The target was a DUF6471 domain-containing protein from Alphaproteobacteria, possibly a single domain of a longer chain. Its binding site combined largely hydrophobic helical surfaces with a loop and the C-terminal tail, and the binder was a 63-residue minibinder built from two helices. All structures and binding outcomes described here were estimated by computation, and none was measured.

Target sequence: MAIVSDMVTIVTMEDAMSDLSKWEGQAKALLKSELKRRGVTYGQLVEKLETVGVSESEPNVRNKLSRGKFTAAFMMACLEAIDARELRL

Starting binder: SEEMKRATELLAPILRPLIARDFREDLARASGGEREAVEAKFRRDLERARRIVRRLWREAERN

Predicted complex (target, then binder):
């Protein structure tokens, strides 16, 4: 109940509709920054994604991170793959 | 580390609009019988985002 209520609030926020390209740009910047901070190359990211059940090619990953056009699911998969690997090492 | 904490604090404000975008696009494509499945995916995406933020926050506290 609270989860749905929170996201209804987000969906109805005035700013969410007015600047989607801003949020997409921030998502791109955050993901690239996390990869750089953790020392993860795009090739290593592809390998990490496979270990969590996501199949991507290195060119596709490179295009998505260059353009900043990716789904929330892609971003979350990347963050999970990096986080899981970092914790074990 | 302070850098990890800063990144984690920015994550929720960034993931929420993307999840909302995906949800709105899914609703726009949904036919009458698909609405419940779209709402269920939305809830799963929210919970997934919360788990990621919590996990990264715990990592930031250890470092």
């Amino acid at each position: 109940m609270a989860i749905v209520s929170d996201m209804v609030t987000i969906v109805t926020m005035e700013d969410a509709m007015s600047d989607l390209s801003k949020w997409e740009g921030q998502a791109k910047a955050l993901l690239k920054s996390e990869l750089k901070r953790r020392g993860v190359t795009y090739g290593q990211l592809v390998e990490k994604l496979e270990t969590v059940g996501v199949s991507e090619s290195e060119p596709n990953v490179r295009n998505k991170l260059s353009r900043g056009k990716f789904t929330a699911a892609f971003m979350m998969a990347c963050l999970e793959a990096i986080d899981a690997r970092e914790l074990r090492l | 580390s302070e850098e990890m904490k800063r990144a984690t604090e920015l994550l929720a404000p960034i993931l929420r609009p993307l999840i909302a975008r995906d949800f709105r696009e899914d609703l726009a494509r949904a036919s009458g019988g698909e609405r419940e499945a779209v709402e269920a995916k939305f809830r799963r995406d929210l919970e997934r985002a919360r788990r990621i933020v919590r996990r990264l926050w715990r990592e930031a506290e250890r470092n």

At the start, the binder's first helix lay against target Trp23, Ala27, Leu30, Ala72 and Met75, while its second reached target Met7, Met76 and several acidic residues. Each variant was made from the best design so far, called the working design.

The first variant combined p.Phe42Val and p.Glu59Pro in the second helix. Phe42 had packed against target Met7, whereas Glu59 had no steady partner. Once both were in the sequence, predicted affinity was lower. Val42 only grazed target Ile10 and Pro59 only grazed target Glu86, although binder Leu46 gained packing on target Asp6. Losing the aromatic contact, or putting proline in a helix, could explain the decline.

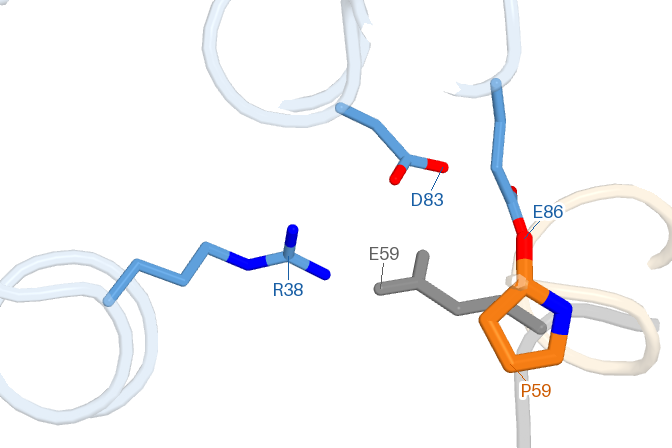
Replacement p.Glu59Pro near target Arg38, Asp83 and Glu86, with the old side chain gray, the new one orange and target residues blue. Dashes in these pictures mark polar contacts in a single prediction; the text counts only contacts that most of the models share.

Next came p.Ile19Ser, p.Phe23Val and p.Arg55Phe. Ile19 had packed on target Ala72, Phe23 had brushed target Val11, and Arg55 had formed a salt bridge with target Asp83. Computed affinity stood far below that of the working design. The complex could not be placed reliably, so new contacts were unknown. Removing hydrophobic bulk and a charge pair together may have been too costly.

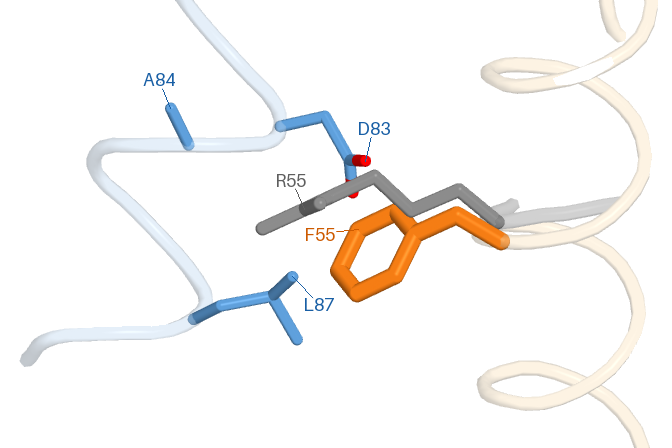
Replacement p.Arg55Phe, overlaid on the earlier pose, near target Asp83, Ala84 and Leu87.

Replacements p.Ile14Tyr and p.Ile19Ala both fell in the first helix. Ile14 had nestled among target Gln26, Ala27, Leu30 and Met75, and Ile19 had rested on target Ala72. By the model's reckoning, this variant was a much weaker binder. No trustworthy arrangement emerged. Tyrosine may have crowded a snug site, or alanine may have left a gap.

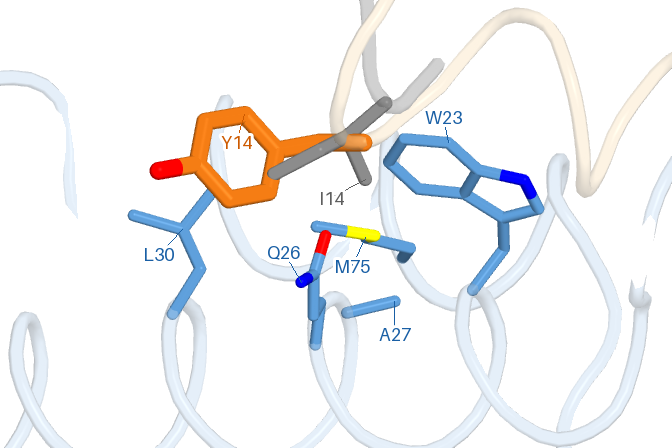
Replacement p.Ile14Tyr among target Trp23, Gln26, Ala27, Leu30 and Met75.

Of the residues changed by p.Leu46Lys, p.Arg50Thr and p.Glu59Asp, only Arg50 had a steady contact, a salt bridge to target Asp6. Should the binder carry all three, its affinity was expected to hold roughly steady, and they were not kept. Lys46 and Thr50 found no lasting partners, and Asp59 sat near the like charge of target Asp83. The bridge to Asp6 therefore seemed dispensable.

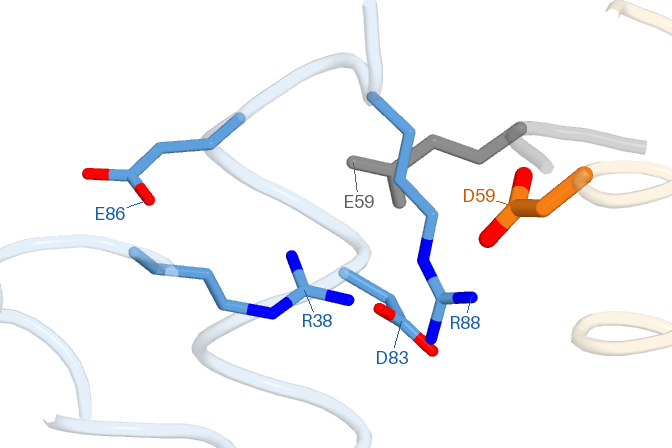
Replacement p.Glu59Asp near target Arg38, Asp83, Glu86 and Arg88.

Another variant introduced p.Arg48Trp, p.Arg55Tyr and p.Glu59His. Arg48 had packed on target Met76 and paired with target Glu80, Arg55 had paired with target Asp83, and Glu59 had been free. The prediction classed it as affinity-reducing. Trp48 covered target Ala73, Met76 and Ala77 and hydrogen-bonded to Glu80. Tyr55 hydrogen-bonded to Asp83 and joined His59 against target Arg85, while binder Ile52 lost Glu80. Neutral hydrogen bonds may have been poor substitutes for charge pairs on this acidic patch.

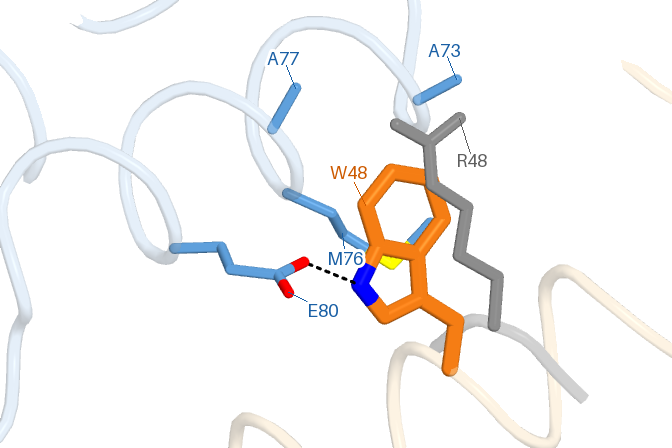
Replacement p.Arg48Trp beside target Ala73, Met76, Ala77 and Glu80.

With p.Ile19Met, p.Asp45Tyr and p.Glu59Tyr, the changes reached Ile19 on target Ala72, Asp45 on target Met76, and the unengaged Glu59. Compared with the working design, this binder showed a large loss of predicted affinity. Yet Met19 kept Ala72, Tyr45 packed on target Ala73 and Met76, Tyr59 lay along target Glu86 to Arg88, and binder Leu18 gained target Phe70. These contacts did not explain the loss.

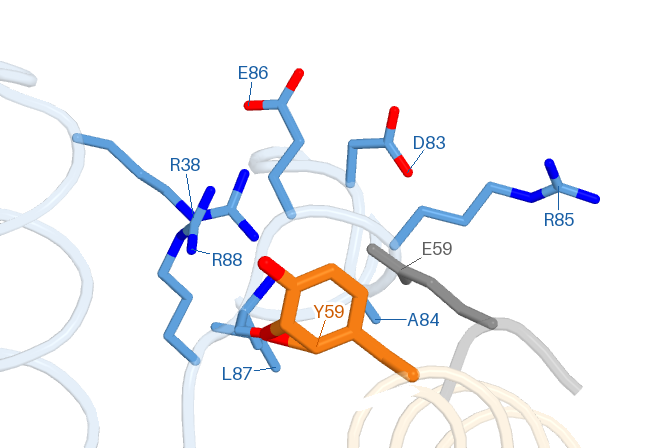
Replacement p.Glu59Tyr near target Arg38 and the stretch from Asp83 to Arg88.

The pair p.Arg24Tyr and p.Arg55Leu removed one arginine that packed on target Val11 and another that bridged to target Asp83. With these in place, modelled affinity was lower. Tyr24 packed on target Met17, but Leu55 had no steady contact. The missing salt bridge was a plausible cause, since leucine offers nothing to a carboxylate.

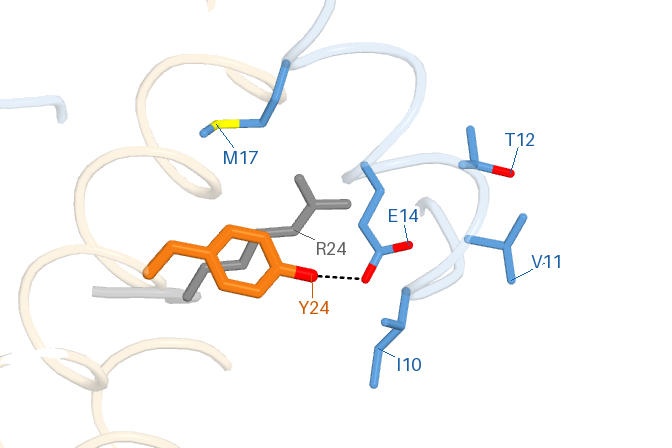
Replacement p.Arg24Tyr near target Ile10, Val11, Thr12, Glu14 and Met17.

Then p.Arg21Leu, p.Asp45Met and p.Arg55Trp were made together. Arg21 had packed on target Leu20, formed a salt bridge with target Glu24 and hydrogen-bonded to the backbone of target Phe70. Asp45 had touched target Met76, and Arg55 had paired with target Asp83. Predicted affinity stood far below the working design's, and the binder's position was left uncertain. Polar interactions help fix orientation, so losing them on both helices may have unsettled the complex.

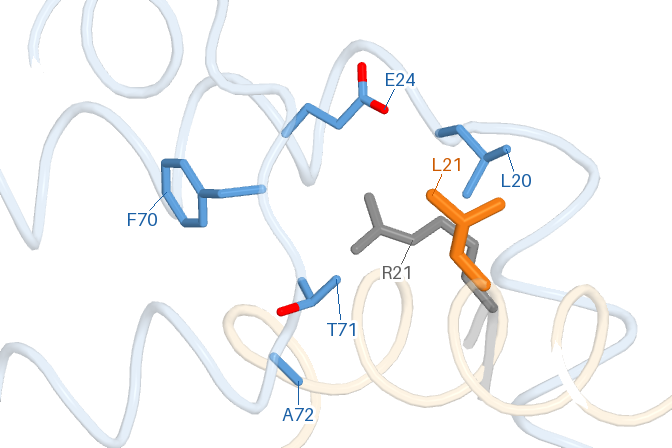
Replacement p.Arg21Leu near target Leu20, Glu24, Phe70, Thr71 and Ala72.

Replacements p.Val53Ile and p.Leu56Ala lay late in the second helix, where Val53 had no steady target contact and Leu56 only skimmed target Asp83. The model judged this variant a stronger binder, and it became the working design. Neither new residue held a steady contact, leaving the gain unexplained by the interface. Better packing within the binder was one possibility.

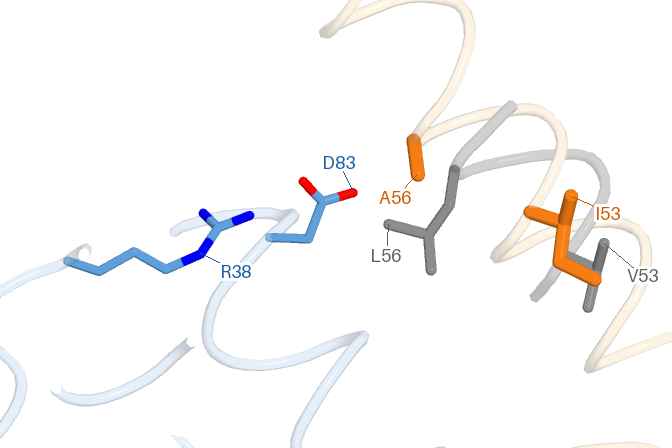
Replacements p.Leu56Ala and p.Val53Ile, with target Arg38 and Asp83.

To this were added p.Pro17Ile, p.Arg48Ser and p.Glu59Gln. Pro17 had packed on target Trp23, Arg48 had engaged target Met76 and Glu80, and Glu59 had lacked a partner. With all three, affinity was expected to rise, and they were carried forward. Ile17 packed on target Ala16 and Trp23, Ser48 retained Met76, and Gln59 grazed target Arg38 and Asp83.

Binder Arg51 took over the bridge to Glu80, perhaps making Arg48 expendable. Binder Ile14 gained Trp23, Leu18 exchanged target Glu24 for Phe70, and Leu11 lost target Leu79. No single replacement could be credited.

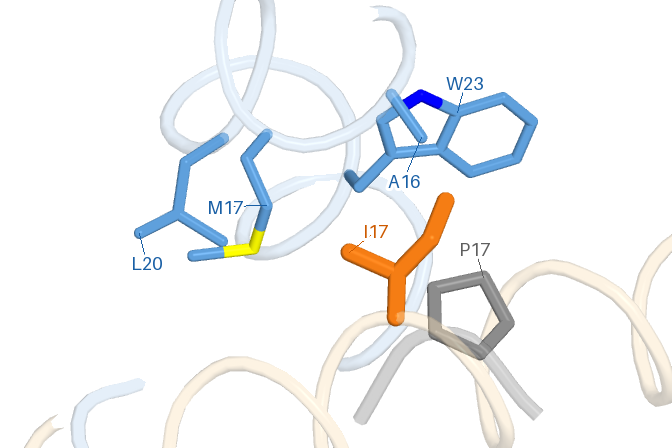
Replacement p.Pro17Ile beside target Ala16, Met17, Leu20 and Trp23.

The next pair was p.Ile14Val and p.Asp45Pro. Ile14 had contacted target Trp23, Gln26, Ala27, Leu30 and Met75, and Asp45 had packed on target Met76. The computed classification was affinity-reducing. Val14 no longer reached Leu30, Pro45 hardly met Met76, and binder Ile19 lost its packing on Met76. Valine was probably too short, though a mid-helix proline could also have distorted the backbone.

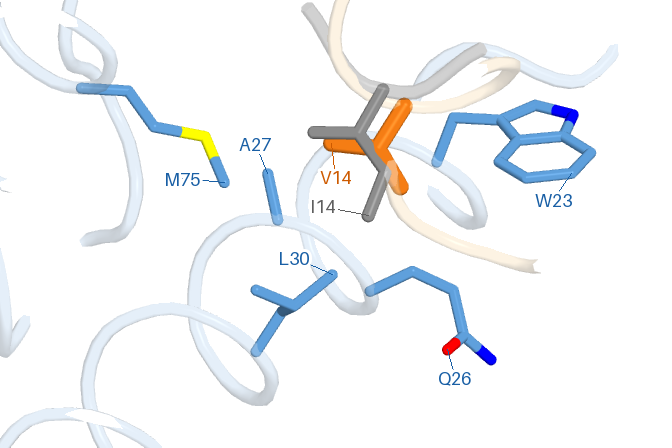
Replacement p.Ile14Val among target Trp23, Gln26, Ala27, Leu30 and Met75.

Another combination was p.Arg21Ala, p.Arg51Ile and p.Ile52Leu. Arg21 had held target Leu20, Glu24 and Phe70, Arg51 had paired with target Glu80, and Ile52 had packed on target Met76, Leu79 and Glu80. Against the working design, predicted affinity showed a large loss. Ala21 kept only Leu20, Leu52 kept only Met76, Ile51 had no steady partner, and binder Arg24 lost target Met17. Both replacements tried for Arg21 thus accompanied steep declines, suggesting that its polar contacts mattered.

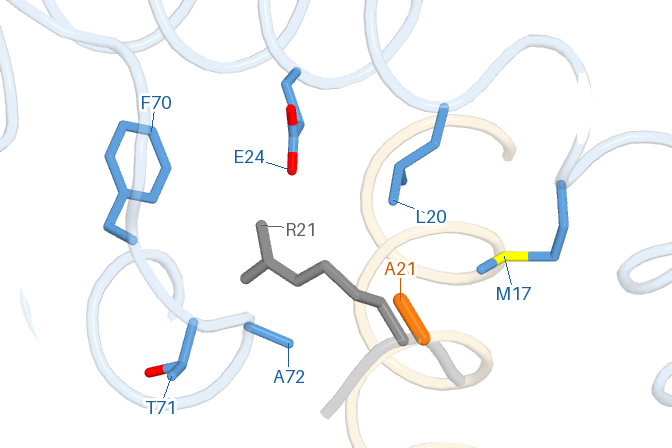
Replacement p.Arg21Ala near target Met17, Leu20, Glu24 and Phe70 to Ala72.

In the variant with p.Glu3Arg and p.Leu18Val, Glu3 had been unengaged, while Leu18 had packed on target Ala27, Phe70 and Ala72. Once these were introduced, computed affinity was lower. Arg3 remained unengaged and Val18 reached only Ala72, although binder Ala20 gained target Met13. Valine's shorter reach and weaker preference for helices were likely explanations.

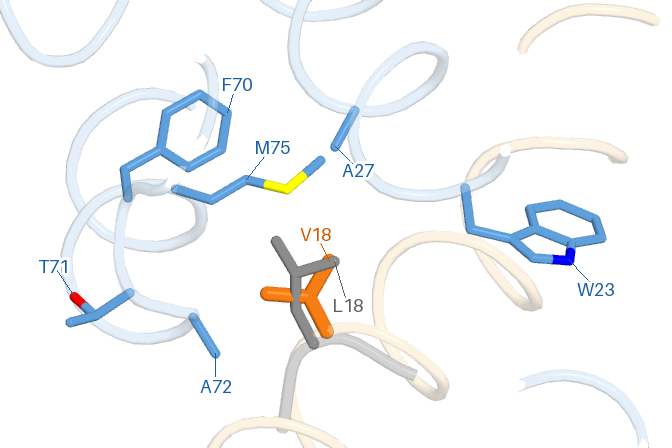
Replacement p.Leu18Val near target Trp23, Ala27, Phe70, Thr71, Ala72 and Met75.

Replacements p.Glu9Leu, p.Ala20Val and p.Asp45Glu followed. Glu9 had no steady contact, Ala20 had brushed target Met13 and Met17, and Asp45 had rested on target Met76. Predicted affinity stood about level with that of the working design, which was retained. Leu9 stayed free, Val20 packed on both Met13 and Met17, Glu45 kept Met76, and binder Ile17 gained Met17. Extra packing at this edge apparently added little.

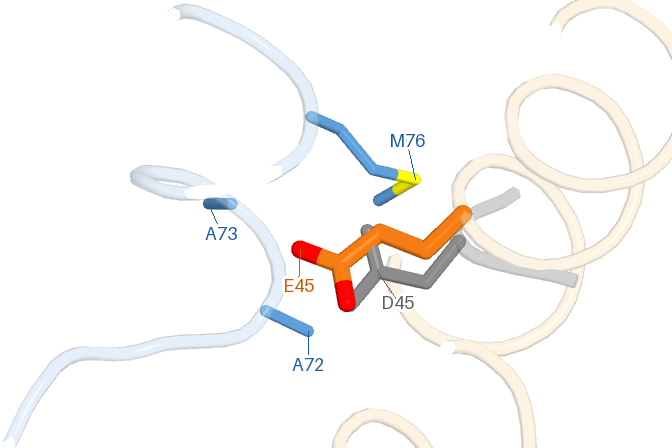
Replacement p.Asp45Glu near target Ala72, Ala73 and Met76.

Next were p.Arg24Trp and p.Arg51Leu, where Arg24 had packed on target Met17 and Arg51 had paired with target Glu80. By the model's estimate, this variant bound about as well as the working design, and it was set aside. Trp24 spread over target Ile10, Glu14 and Met17, binder Ala20 gained target Met13, and Leu51 made no steady contact. Either the bridge mattered little or the new packing offset its loss.

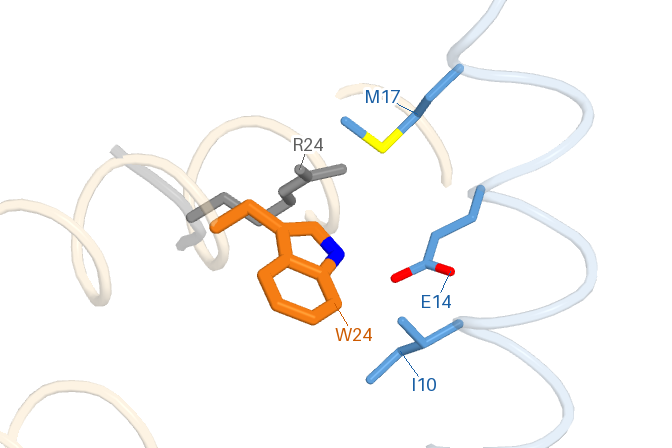
Replacement p.Arg24Trp beside target Ile10, Glu14 and Met17.

The pair p.Pro13Arg and p.Glu25Arg changed a proline lying on target Trp23 and a glutamate without a steady partner. Should the binder carry both, its affinity was predicted to rise, and this became the working design. Arg13 still packed on Trp23, and Arg25 just touched target Thr71. The binder shifted, bringing its Met4 onto target Glu86 and Arg88 and its Ala7 onto target Leu87, while its Leu18 and Ile52 lost target Phe70 and Leu79, respectively. Removing proline may have regularized the first helix and helped it reach the target's tail.

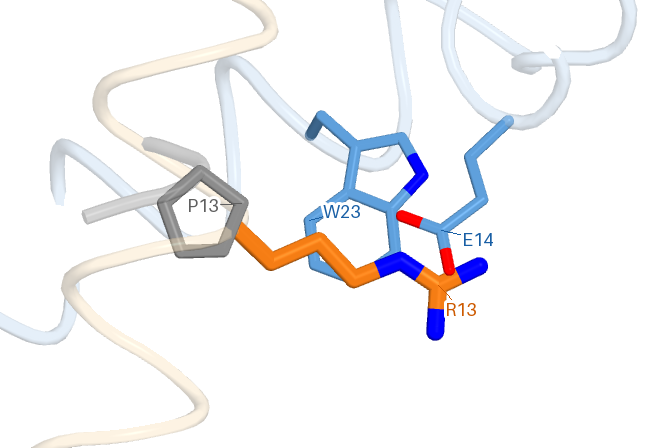
Replacement p.Pro13Arg near target Glu14 and Trp23.

Then came p.Arg13Met and p.Asp22Thr. Arg13 had lain on target Trp23, and Asp22 had packed on target Thr71 and hydrogen-bonded to the backbone of target Ala72. The prediction classed this variant as strongly affinity-reducing. Met13 kept Trp23, but Thr22 had no steady contact, binder Met4 lost target Arg88, and binder Leu10 lost Trp23. A carboxylate accepts a backbone hydrogen bond well, so losing Asp22 was the likelier cause, though it was not tested alone.

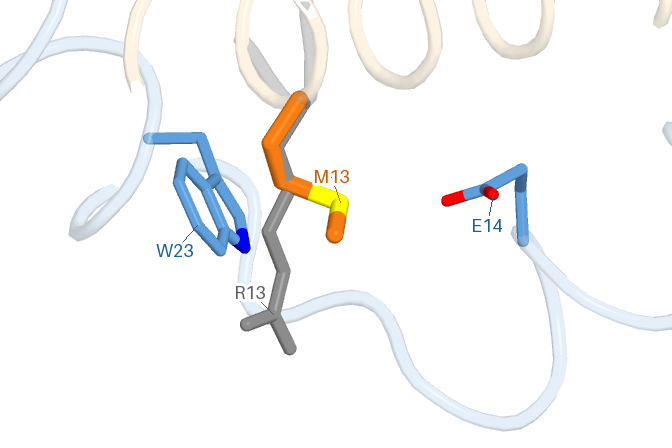
Replacement p.Arg13Met near target Glu14 and Trp23.

Replacements p.Met4Gln and p.Ile17Pro altered Met4, which had packed on target Glu86 and Arg88, and Ile17, which had packed on target Trp23. Relative to the working design, modelled affinity showed essentially no change, and neither was kept. Gln4 only skimmed the target's tail, Pro17 still met Trp23, and binder Leu18 gained Trp23 as Leu10 lost it. Restoring proline at little apparent cost suggested that isoleucine was not essential here.

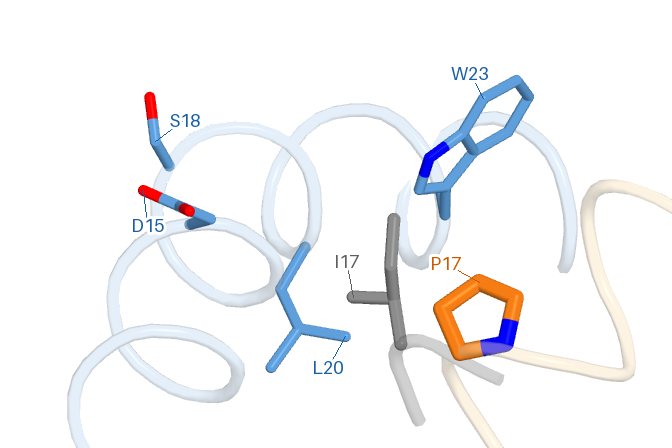
Replacement p.Ile17Pro near target Asp15, Ser18, Leu20 and Trp23.

The best design overall was the variant that added p.Pro13Arg and p.Glu25Arg to the inherited p.Pro17Ile, p.Arg48Ser, p.Val53Ile, p.Leu56Ala and p.Glu59Gln. It was predicted to bind far better than the starting design, with a confidently modelled interface.

Final binder: SEEMKRATELLARILRILIARDFRRDLARASGGEREAVEAKFRRDLESARRIIRRAWRQAERN

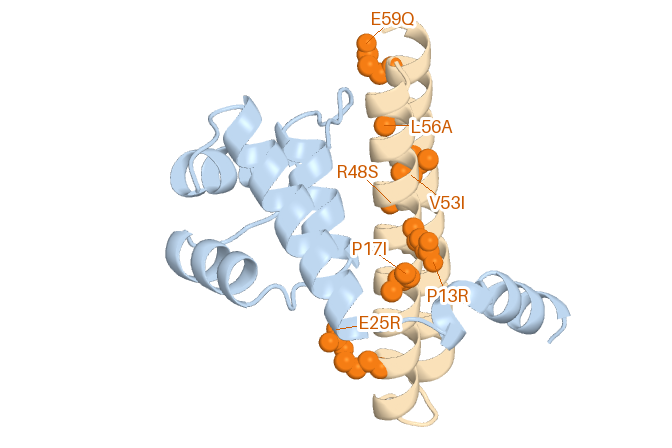
The final complex, with the target pale blue, the binder pale orange and side chains differing from the start as orange spheres.

Taken together, the predictions favored well-fitted aliphatic side chains at binder Leu11, Ile14, Leu15, Leu18, Ile19 and Ile52, covering target Trp23, Leu30, Ala72, Met75 and Met76, with binder Phe42 on target Met7. They favored polar anchors alongside: binder Arg21 for target Glu24 and the Phe70 backbone, binder Asp22 for the target Ala72 backbone, and binder Arg55 for the acidic patch, where it finally paired with target Glu80. The best model also had no proline at binder position 13 and a small Ala56, with both helices reaching the target's tail.

Because replacements came in groups, the cautions remained inferences. The predictions disfavored shortening or enlarging Ile14, shortening Leu18, replacing Ile19, removing the charges at binder positions 21, 22 or 55, and putting proline into the second helix. Bulky side chains that merely added contacts brought no predicted gain.